Scientist: The starting design is an antibody Fv against a DUF982 domain-containing protein from Mesorhizobium, with each chain numbered sequentially.

Target: MNCDRDGSRHSSSERITPLRRCCLRSQGVAVMRDEQFDIPVTIESERIGRPLAVTRTVQAASLLVDKWPDEKRGPKYRAALKAMMDAMEQRRAVGSARRAFAAAAKEADVFVREGRH

Starting design: VH: DVQLQESGPSLVKPSQTLSLTCSVTGDSDSSPRWSWIRKFPGNRLEYMGYVSYSGSTLYNPSLKSRISITRDTSKNQYYLDLNSVTTEDTATYYCANRIGDYWGQGTLVTVSA VL: DIVLTQSPATLSVTPGNSVSLSCRASQSVSGLLHWYQQKSHESPRLLIKYVSIRESGIPSRFSGSGSGTDFTLSINSVETEDFGMYFCQQASQKLLTFGGGTKLEIK

Predicted starting complex, target first:
């Protein structure tokens, strides 16, 4: 059961060996990975005044856990945090987690856009 | 990068208030949550609480309202006040950001008559 | 409160050997589990965040794994600079809690 180094540290997309990724998940070992969003989610922080592009699952999770205002932590916030953890555990598609994060940003009234234009 | 430094007395008498300051430098991040953590003799860590950029606080219930964490944004300083100390409050006190990737060097505070 | 129980309390190892440190949570922490190292006379240093994501600058001999309530920090081929205290910490609740620590010492 050698899910061979799973070249995830480099050109991971060219080494698409789905069987090896499935093998890792079937072992019950949680392997949390930082995944890149298919498109960025841009939010605007009241403290910076500039838009911030959120492009990765760890970045999004860290914003939710540490930077999100307590008064803005509603149902979409809770769903987004769960979705980020699930995506990092490869239990959810990254695009689904990105959309959940965008919904949390809308709930918190900090959403600017998804994508570049 | 961010640097944190604790300052305050190293010796406090029982029943007095322990007051510590955390000075933060190099931080361009405008809205962190800043925490106080202490390490007792015997290596046990206790999360004491935090203050957020908006002034919101969270305190460990075990401190029974003896604790106050405040900030002065113009000085980029964060403060711990712990009232009515006993010898059981002897510990090394750290300030840190809430996610824990920046820690001060720690200051040992001994509570002794 | 989420209680984190670390074992063993002390682990003696000869440099070059590999070790595993255990952290068990009293309830699920939803992947919000971090590991810290603290050497003598130093502040804690974040090693691993979110169960298995290595912090920048941490050597690849450190790895984390686990799920639900059971978590492991592994150190492959322990080096002399690795001796010290190791703590797990949960962030799934607003009130953060730490494990009791494991002391890694030279055998």
């Amino acid at each position: 059961m050698n899910c061979d180094r799973d070249g995830s540290r480099h050109s991971s997309s060219e080494r698409i060996t789905p069987l090896r990724r499935c093998c890792l998940r079937s072992q019950g070992v949680a392997v949390m990975r930082d995944e890149q969003f298919d498109i960025p989610v841009t939010i605007e922080s009241e403290r910076i005044g500039r838009p911030l592009a959120v492009t990765r699952t760890v970045q999004a999770a860290s914003l939710l856990v540490d930077k999100w205002p307590d008064e803005k932590r509603g149902p979409k916030y809770r769903a987004a945090l769960k979705a980020m953890m699930d995506a990092m555990e490869q239990r959810r598609a990254v695009g689904s987690a990105r959309r959940a994060f965008a919904a949390a940003a809308k709930e918190a009234d900090v959403f600017v856009r998804e994508g570049r234009h | 990068d961010v640097q944190l430094q604790e300052s305050g007395p190293s010796l406090v008498k029982p029943s007095q208030t322990l007051s510590l300051t955390c000075s933060v430098t190099g931080d361009s991040d405008s809205s962190p949550r800043w925490s106080w953590i202490r390490k007792f003799p015997g290596n046990r860590l206790e999360y004491m609480g935090y203050v957020s950029y908006s002034g919101s606080t969270l305190y460990n219930p075990s401190l029974k309202s003896r604790i106050s964490i405040t900030r002065d944004t113009s000085k980029n300083q964060y403060y711990l006040d712990l009232n009515s100390v006993t010898t059981e409050d002897t510990a090394t006190y750290y300030c840190a950001n809430r996610i824990g990737d920046y820690w001060g060097q720690g200051t040992l505070v001994t509570v002794s008559a | 409160d989420i209680v984190l129980t670390q074992s063993p309390a002390t682990l003696s190892v000869t440099p070059g050997n590999s070790v595993s440190l255990s952290c068990r949570a009293s309830q699920s922490v939803s992947g919000l589990l971090h590991w810290y190292q603290q050497k003598s006379h130093e502040s804690p240093r974040l090693l691993i965040k979110y169960v298995s994501i290595r912090e920048s600058g941490i050597p690849s001999r450190f790895s984390g794994s686990g799920s639900g309530t059971d978590f492991t920090l592994s150190i492959n081929s322990v080096e002399t600079e690795d001796f010290g205290m190791y703590f797990c910490q949960q962030a799934s609740q607003k009130l953060l809690t730490f494990g009791g620590g494991t002391k890694l010492e030279i055998k």

How does it sit?

Colleague: All structures and outcomes here are predictions, so real binding may differ. Heavy Asp29 and Arg33 form salt bridges with the target's Lys67 and Asp70. Light Tyr50 lies against the target's Val58, Ala61, Met85 and Met88, while light residues 51 to 53 cover its Met32.

Scientist: What happens with light Gly31 to Arg, Leu32 to Phe, Ser52 to Asp and Ile53 to Phe?

Colleague: Predicted binding is reduced, and the variant has no reliable placement. All four sites lie by the target's Met32 or Met85, where added bulk and charge may fit poorly.

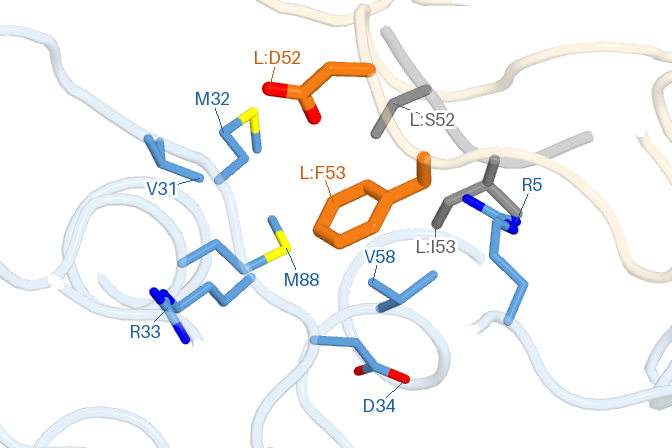
Light Ile53 to Phe and Ser52 to Asp near target Met32 and Arg33, with old side chains gray, new ones orange and target residues blue. Only one of the repeated predictions is pictured each time, with dashes for its possible hydrogen bonds; the text counts only contacts that most of the models share.

Scientist: And heavy Ser28 to Ile alone?

Colleague: It is predicted to be harmful. The pose becomes uncertain, although the serine has no lasting target contact, so the contacts offer no explanation.

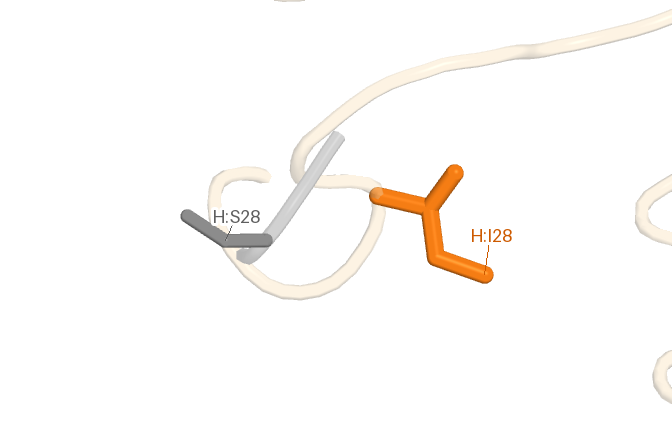
Heavy Ser28 to Ile, overlaid on the earlier pose, with no target residue nearby.

Scientist: What about heavy Ser31 to Thr, Tyr53 to Thr and Ser56 to Gly, with light Val51 to Asp?

Colleague: That comes out behind in the prediction, without a dependable pose. Threonine probably cannot replace heavy Tyr53 against the target's Glu46 and Arg47, and aspartate puts a charge beside its oily Met32.

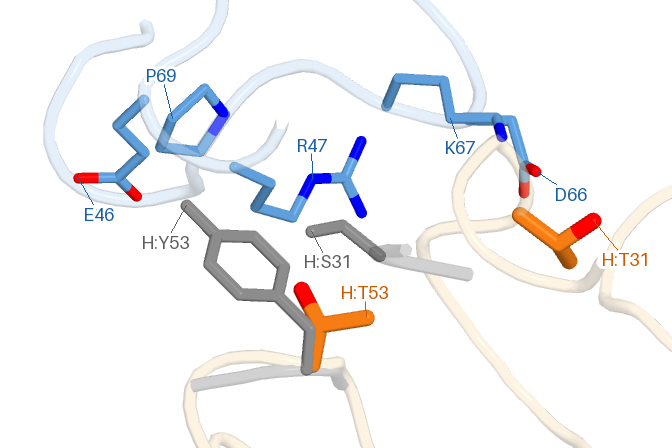
Heavy Tyr53 to Thr and Ser31 to Thr, overlaid on the earlier pose near target Glu46 and Arg47.

Scientist: How about light Ser30 to Ile?

Colleague: Predicted binding is greatly improved, making this the incumbent, the design to beat. Both side chains only graze the target's Met85, so the contacts don't account for the gain.

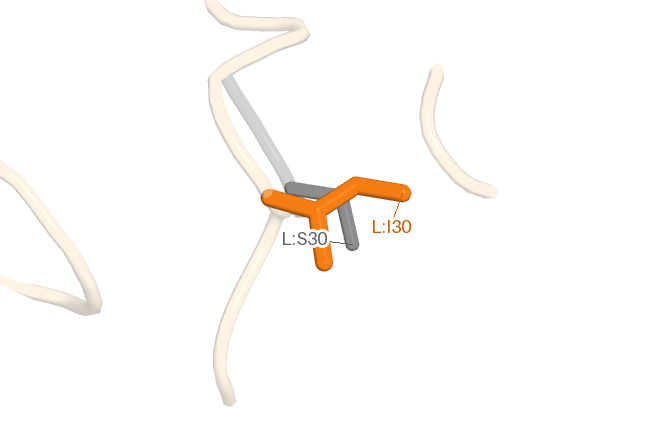
Light Ser30 to Ile, with no target residue close enough to draw.

Scientist: Now heavy Pro32 to Lys, Arg33 to Glu and Ile99 to His, with light Tyr50 to Met?

Colleague: This is expected to be a much weaker binder, with no trustworthy pose. Glutamate may repel the target's Asp70, and lysine its Lys67. Methionine also lacks light Tyr50's ring and the hydroxyl that can bond to target Ser62.

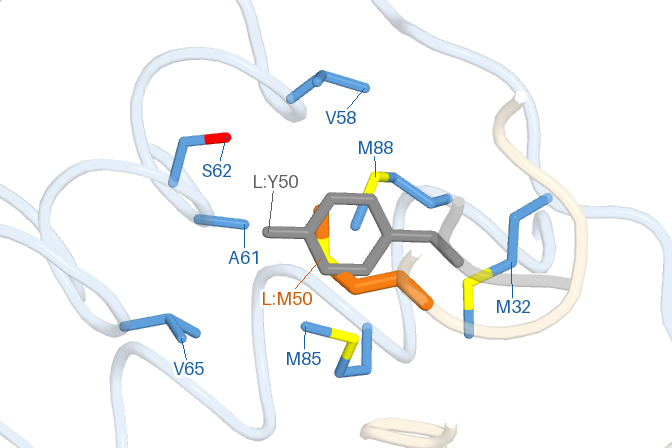
Light Tyr50 to Met among target Ala61, Ser62, Met85 and Met88.

Scientist: And heavy Pro32 to Tyr and Arg33 to Met, with light Ser92 to Leu and Gln93 to Glu?

Colleague: These are predicted to improve binding, and all four carry forward. Heavy Met33 gives up the salt bridge to target Asp70, but escapes the like charge of Arg73, rests against Asp66, Trp68 and Pro69, and bonds backbone to backbone with Asp66. Heavy Tyr32 keeps proline's partners, light Leu92 reaches target Arg78, and light Glu93 stays free. No single mutation can take the credit.

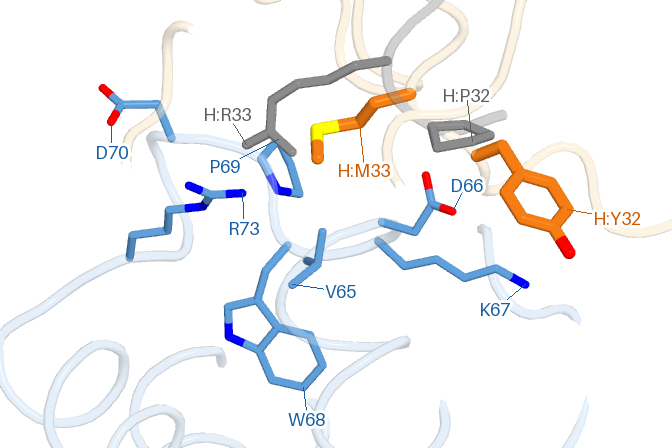
Heavy Arg33 to Met and Pro32 to Tyr beside target Asp66, Lys67, Trp68 and Pro69.

Scientist: What of heavy Tyr53 to Asp, Ser54 to Lys and Asn97 to Lys, with light Ser52 to Phe?

Colleague: They come out far behind in the prediction. Salt bridges form with the target's Arg47 and Glu46, but the pose shifts and the original residues' hydrogen bonds to its Glu71, Asp66 and Met32 backbone vanish. The new charge pairs apparently cannot compensate.

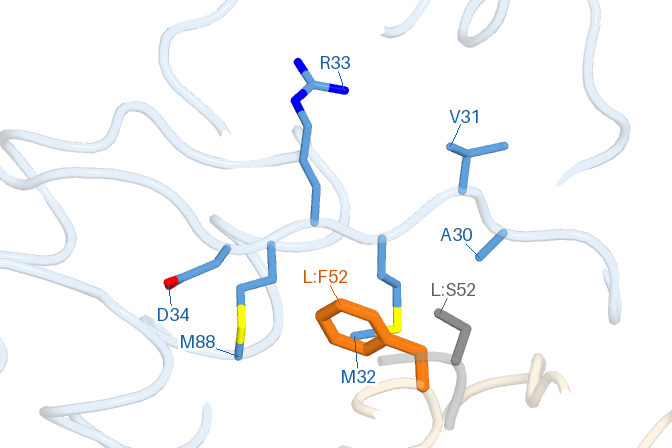
Light Ser52 to Phe near target Met32, Arg33 and Met88.

Scientist: Suppose we take heavy Tyr32 to Phe, Met33 to Phe and Ile99 to Leu, with light Leu92 to Ser?

Colleague: Predicted binding is sharply reduced. Heavy Phe32 keeps its contacts, but Phe33 loses the backbone bond to target Asp66, perhaps through its rigid bulk. Heavy Leu99 leaves the target's Ser62 and Val65, and light Ser92 leaves its Arg78.

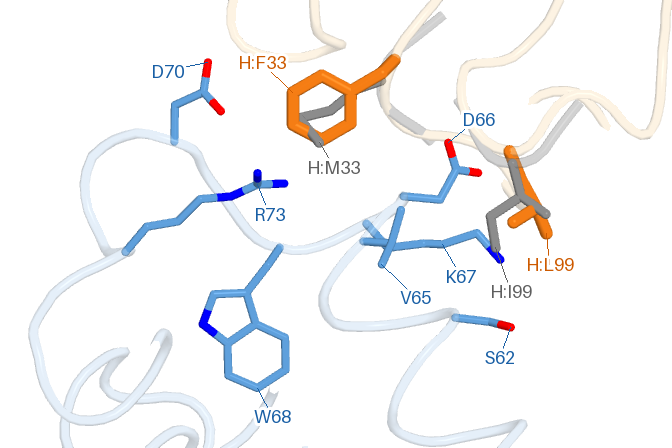
Heavy Met33 to Phe and Ile99 to Leu around target Val65, Asp66 and Trp68.

Scientist: And heavy Ser31 to Asn, Ser52 to Asn and Ser54 to Tyr, with light Ile30 to Met?

Colleague: The set is predicted to be very harmful. The larger heavy residues find hydrogen bonds to the target's Ser45, Glu71 and Glu46, but position 31 abandons its Lys67 and position 52 its Pro69. Small serines may suit these loops better. Light Met30 touches target Lys82, as isoleucine does in the incumbent.

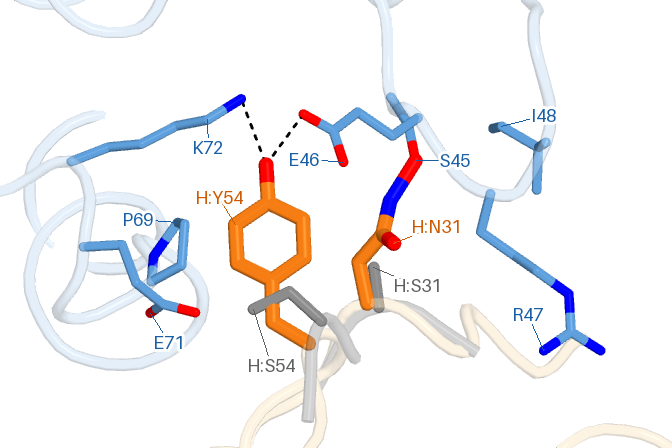
Heavy Ser31 to Asn and Ser54 to Tyr near target Ser45, Glu46 and Glu71.

Scientist: What about heavy Ile99 to Thr, with light Ile30 to Ser, Gly31 to Asn and Leu32 to Asn?

Colleague: They are predicted to impair binding severely, and no convincing pose emerges. Polar groups replace hydrophobic ones against the target's Val65, Leu81 and Met85, a likely mismatch, and the earlier gain at light position 30 is undone.

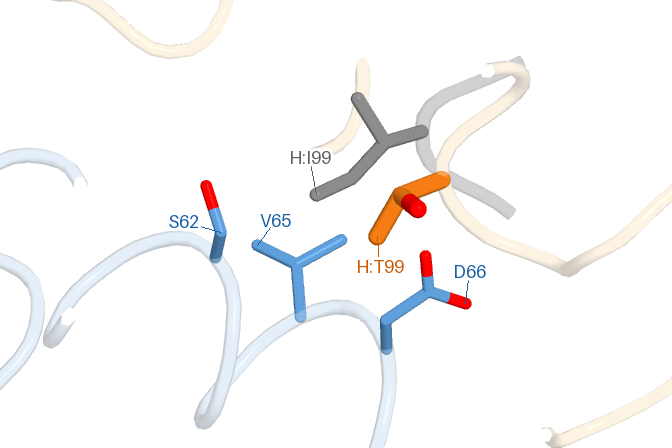
Heavy Ile99 to Thr, overlaid on the earlier pose beside target Ser62, Val65 and Asp66.

Scientist: Then heavy Ser30 to Thr, Ser52 to Asn and Arg98 to Lys, with light Tyr50 to Arg?

Colleague: Expect a far weaker binder, whose placement is unresolved. Arginine brings charge to the target's hydrophobic patch around Met85, and lysine may not reproduce heavy Arg98's bond to the target's Val65 backbone.

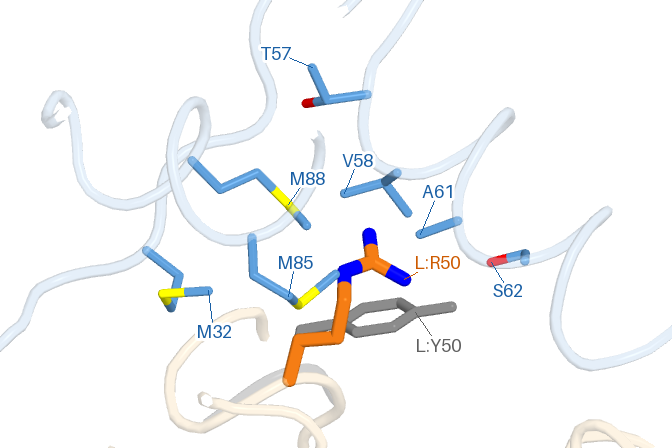
Light Tyr50 to Arg, overlaid on the earlier pose among target Val58, Met85 and Met88.

Scientist: How does heavy Ser28 to Ile fare on this incumbent?

Colleague: It falls far behind in the prediction. Neither residue holds the target, yet heavy Asp29 loses its salt bridge to target Lys67, and heavy Tyr32 leaves target Asp66 and Lys67. The serine may support the loop's shape.

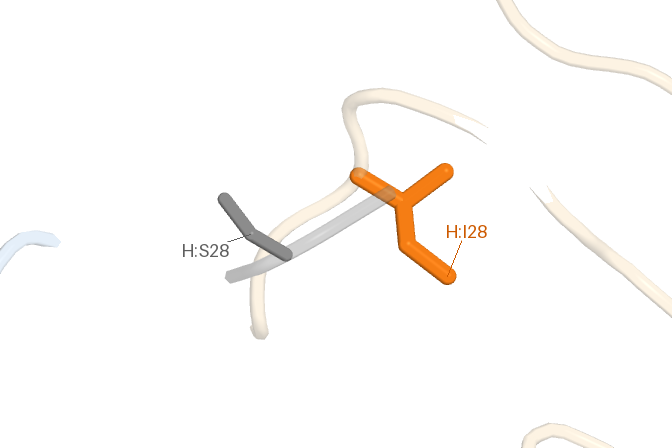
Heavy Ser28 to Ile, with the old binder overlaid on the new pose and no target residue nearby.

Scientist: And heavy Asp29 to Glu and Arg98 to Pro, with light Tyr50 to His and Ala91 to Val?

Colleague: Predicted binding is much reduced. Glutamate misses the target's Lys67 despite keeping the charge, and proline cannot donate arginine's hydrogen bonds. Histidine retains the target's Ala61 and Met85 but loses Val58, Ser62 and Met88. Light Val91's closer contact with target Val65 seems little recompense.

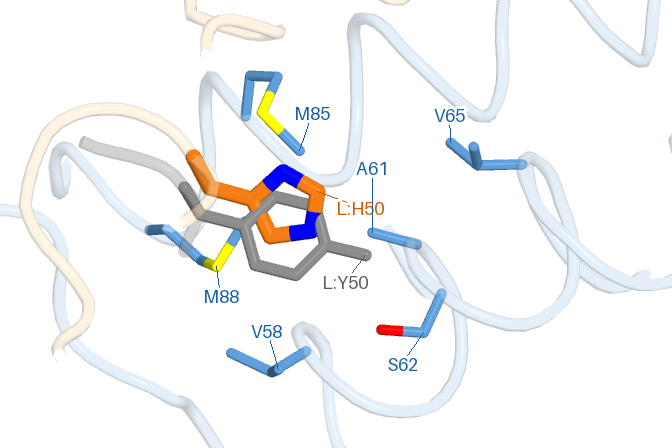
Light Tyr50 to His near target Val58, Ala61, Ser62 and Met85.

Scientist: What about heavy Asp29 to Asn, Tyr32 to Glu and Ser52 to Thr, with light Ala91 to Asp?

Colleague: Together they are predicted to be strongly harmful. Heavy Glu32 takes over the salt bridge to target Lys67, but heavy Thr52 leaves target Pro69 and heavy Met33 loses its backbone bond. Light Asp91 sits near the target's Asp66, probably repelling it.

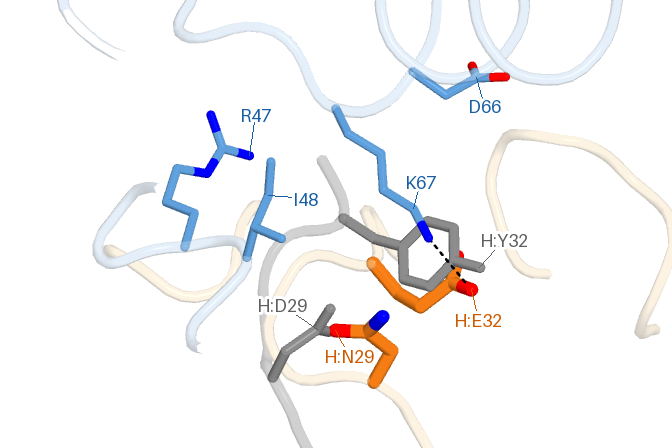
Heavy Tyr32 to Glu and Asp29 to Asn near target Arg47, Asp66 and Lys67.

Scientist: Now heavy Ile99 to Leu, with light Ala91 to Ser, Glu93 to Trp and Leu96 to Asp?

Colleague: This is expected to be a stronger binder and becomes the incumbent. Light Trp93 lays its broad ring against the target's Arg78 and Leu81, which glutamate never engages, though light Leu92 loses that arginine. Heavy Tyr50 gains hydrogen bonds to target Asp70 and Arg73. Heavy Leu99 this time keeps target Ser62 and Val65, while light Ser91 and Asp96 make little or no contact. Tryptophan is a plausible contributor, but is not tested alone.

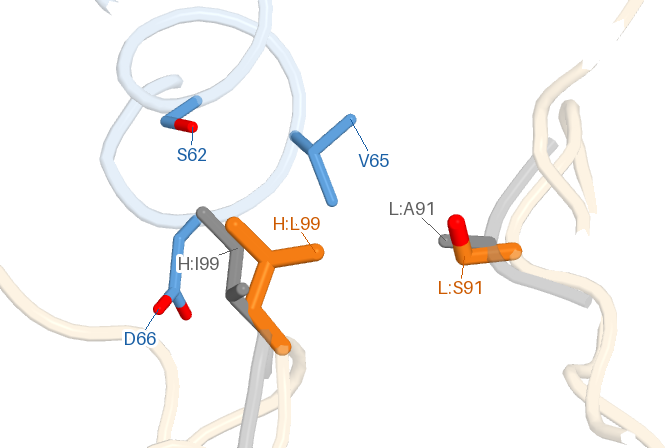
Heavy Ile99 to Leu and light Ala91 to Ser beside target Ser62, Val65 and Asp66.

Scientist: And light Leu32 to Ile, Ser52 to Tyr, Ile53 to His and Trp93 to Ser?

Colleague: The prediction puts that far behind. Light Ile32 and Ser93 both let go of the target's Leu81, and Ser93 of its Arg78 too. Tyrosine forfeits the bond to the target's Met32 backbone, while histidine keeps only its Val58. Less hydrophobic surface is probably covered.

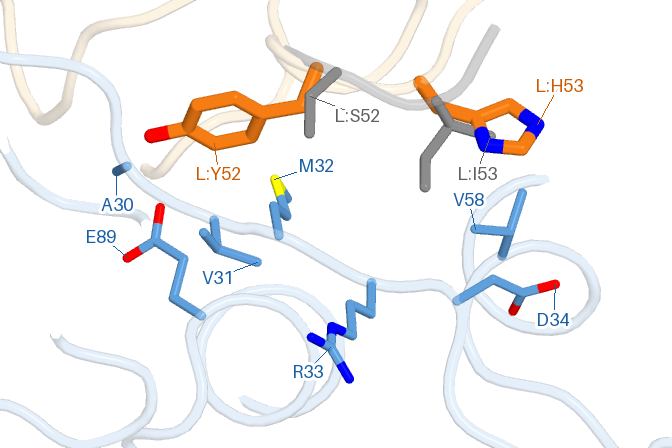
Light Ile53 to His and Ser52 to Tyr near target Ala30, Met32 and Val58.

Scientist: So which design is best overall?

Colleague: The incumbent, with heavy Tyr32, Met33 and Leu99 and light Ile30, Ser91, Leu92, Trp93 and Asp96. Its predicted binding is far better than the start's, and its interface is modelled with confidence.

Final design: VH: DVQLQESGPSLVKPSQTLSLTCSVTGDSDSSYMWSWIRKFPGNRLEYMGYVSYSGSTLYNPSLKSRISITRDTSKNQYYLDLNSVTTEDTATYYCANRLGDYWGQGTLVTVSA VL: DIVLTQSPATLSVTPGNSVSLSCRASQSVIGLLHWYQQKSHESPRLLIKYVSIRESGIPSRFSGSGSGTDFTLSINSVETEDFGMYFCQQSLWKLDTFGGGTKLEIK

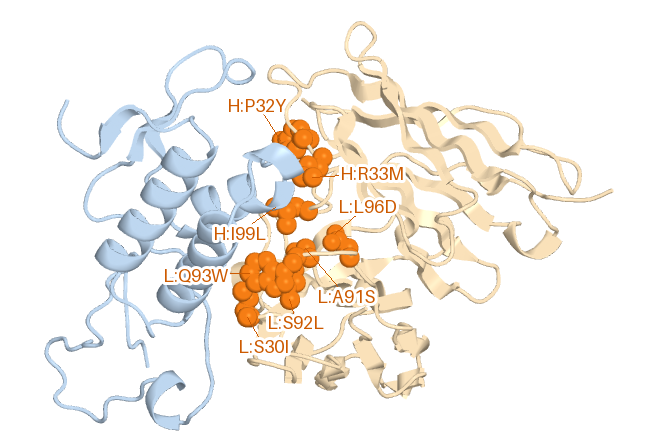
The final complex, with the target pale blue, the binder pale orange and changed side chains as orange spheres.

Scientist: What does this target want from a binder?

Colleague: The predictions favor hydrophobic cover for its Met32, Val58, Leu81, Met85 and Met88, supplied by light Ile30, Leu32, Tyr50, Val51, Ile53 and Trp93, with a small hydrogen-bonding serine at light 52. Along the target's Val65 to Pro69, they favor heavy Tyr32, flexible Met33, aliphatic Leu99 and hydrogen bonds from Asn97 and Arg98, with heavy Asp29 pairing with target Lys67.

They disfavor isoleucine at heavy 28, larger replacements for the heavy loop serines, charge against the hydrophobic patch, and new salt bridges bought with existing hydrogen bonds. Only light 30 and heavy 28 are changed alone, so the other preferences remain inferences from grouped mutations.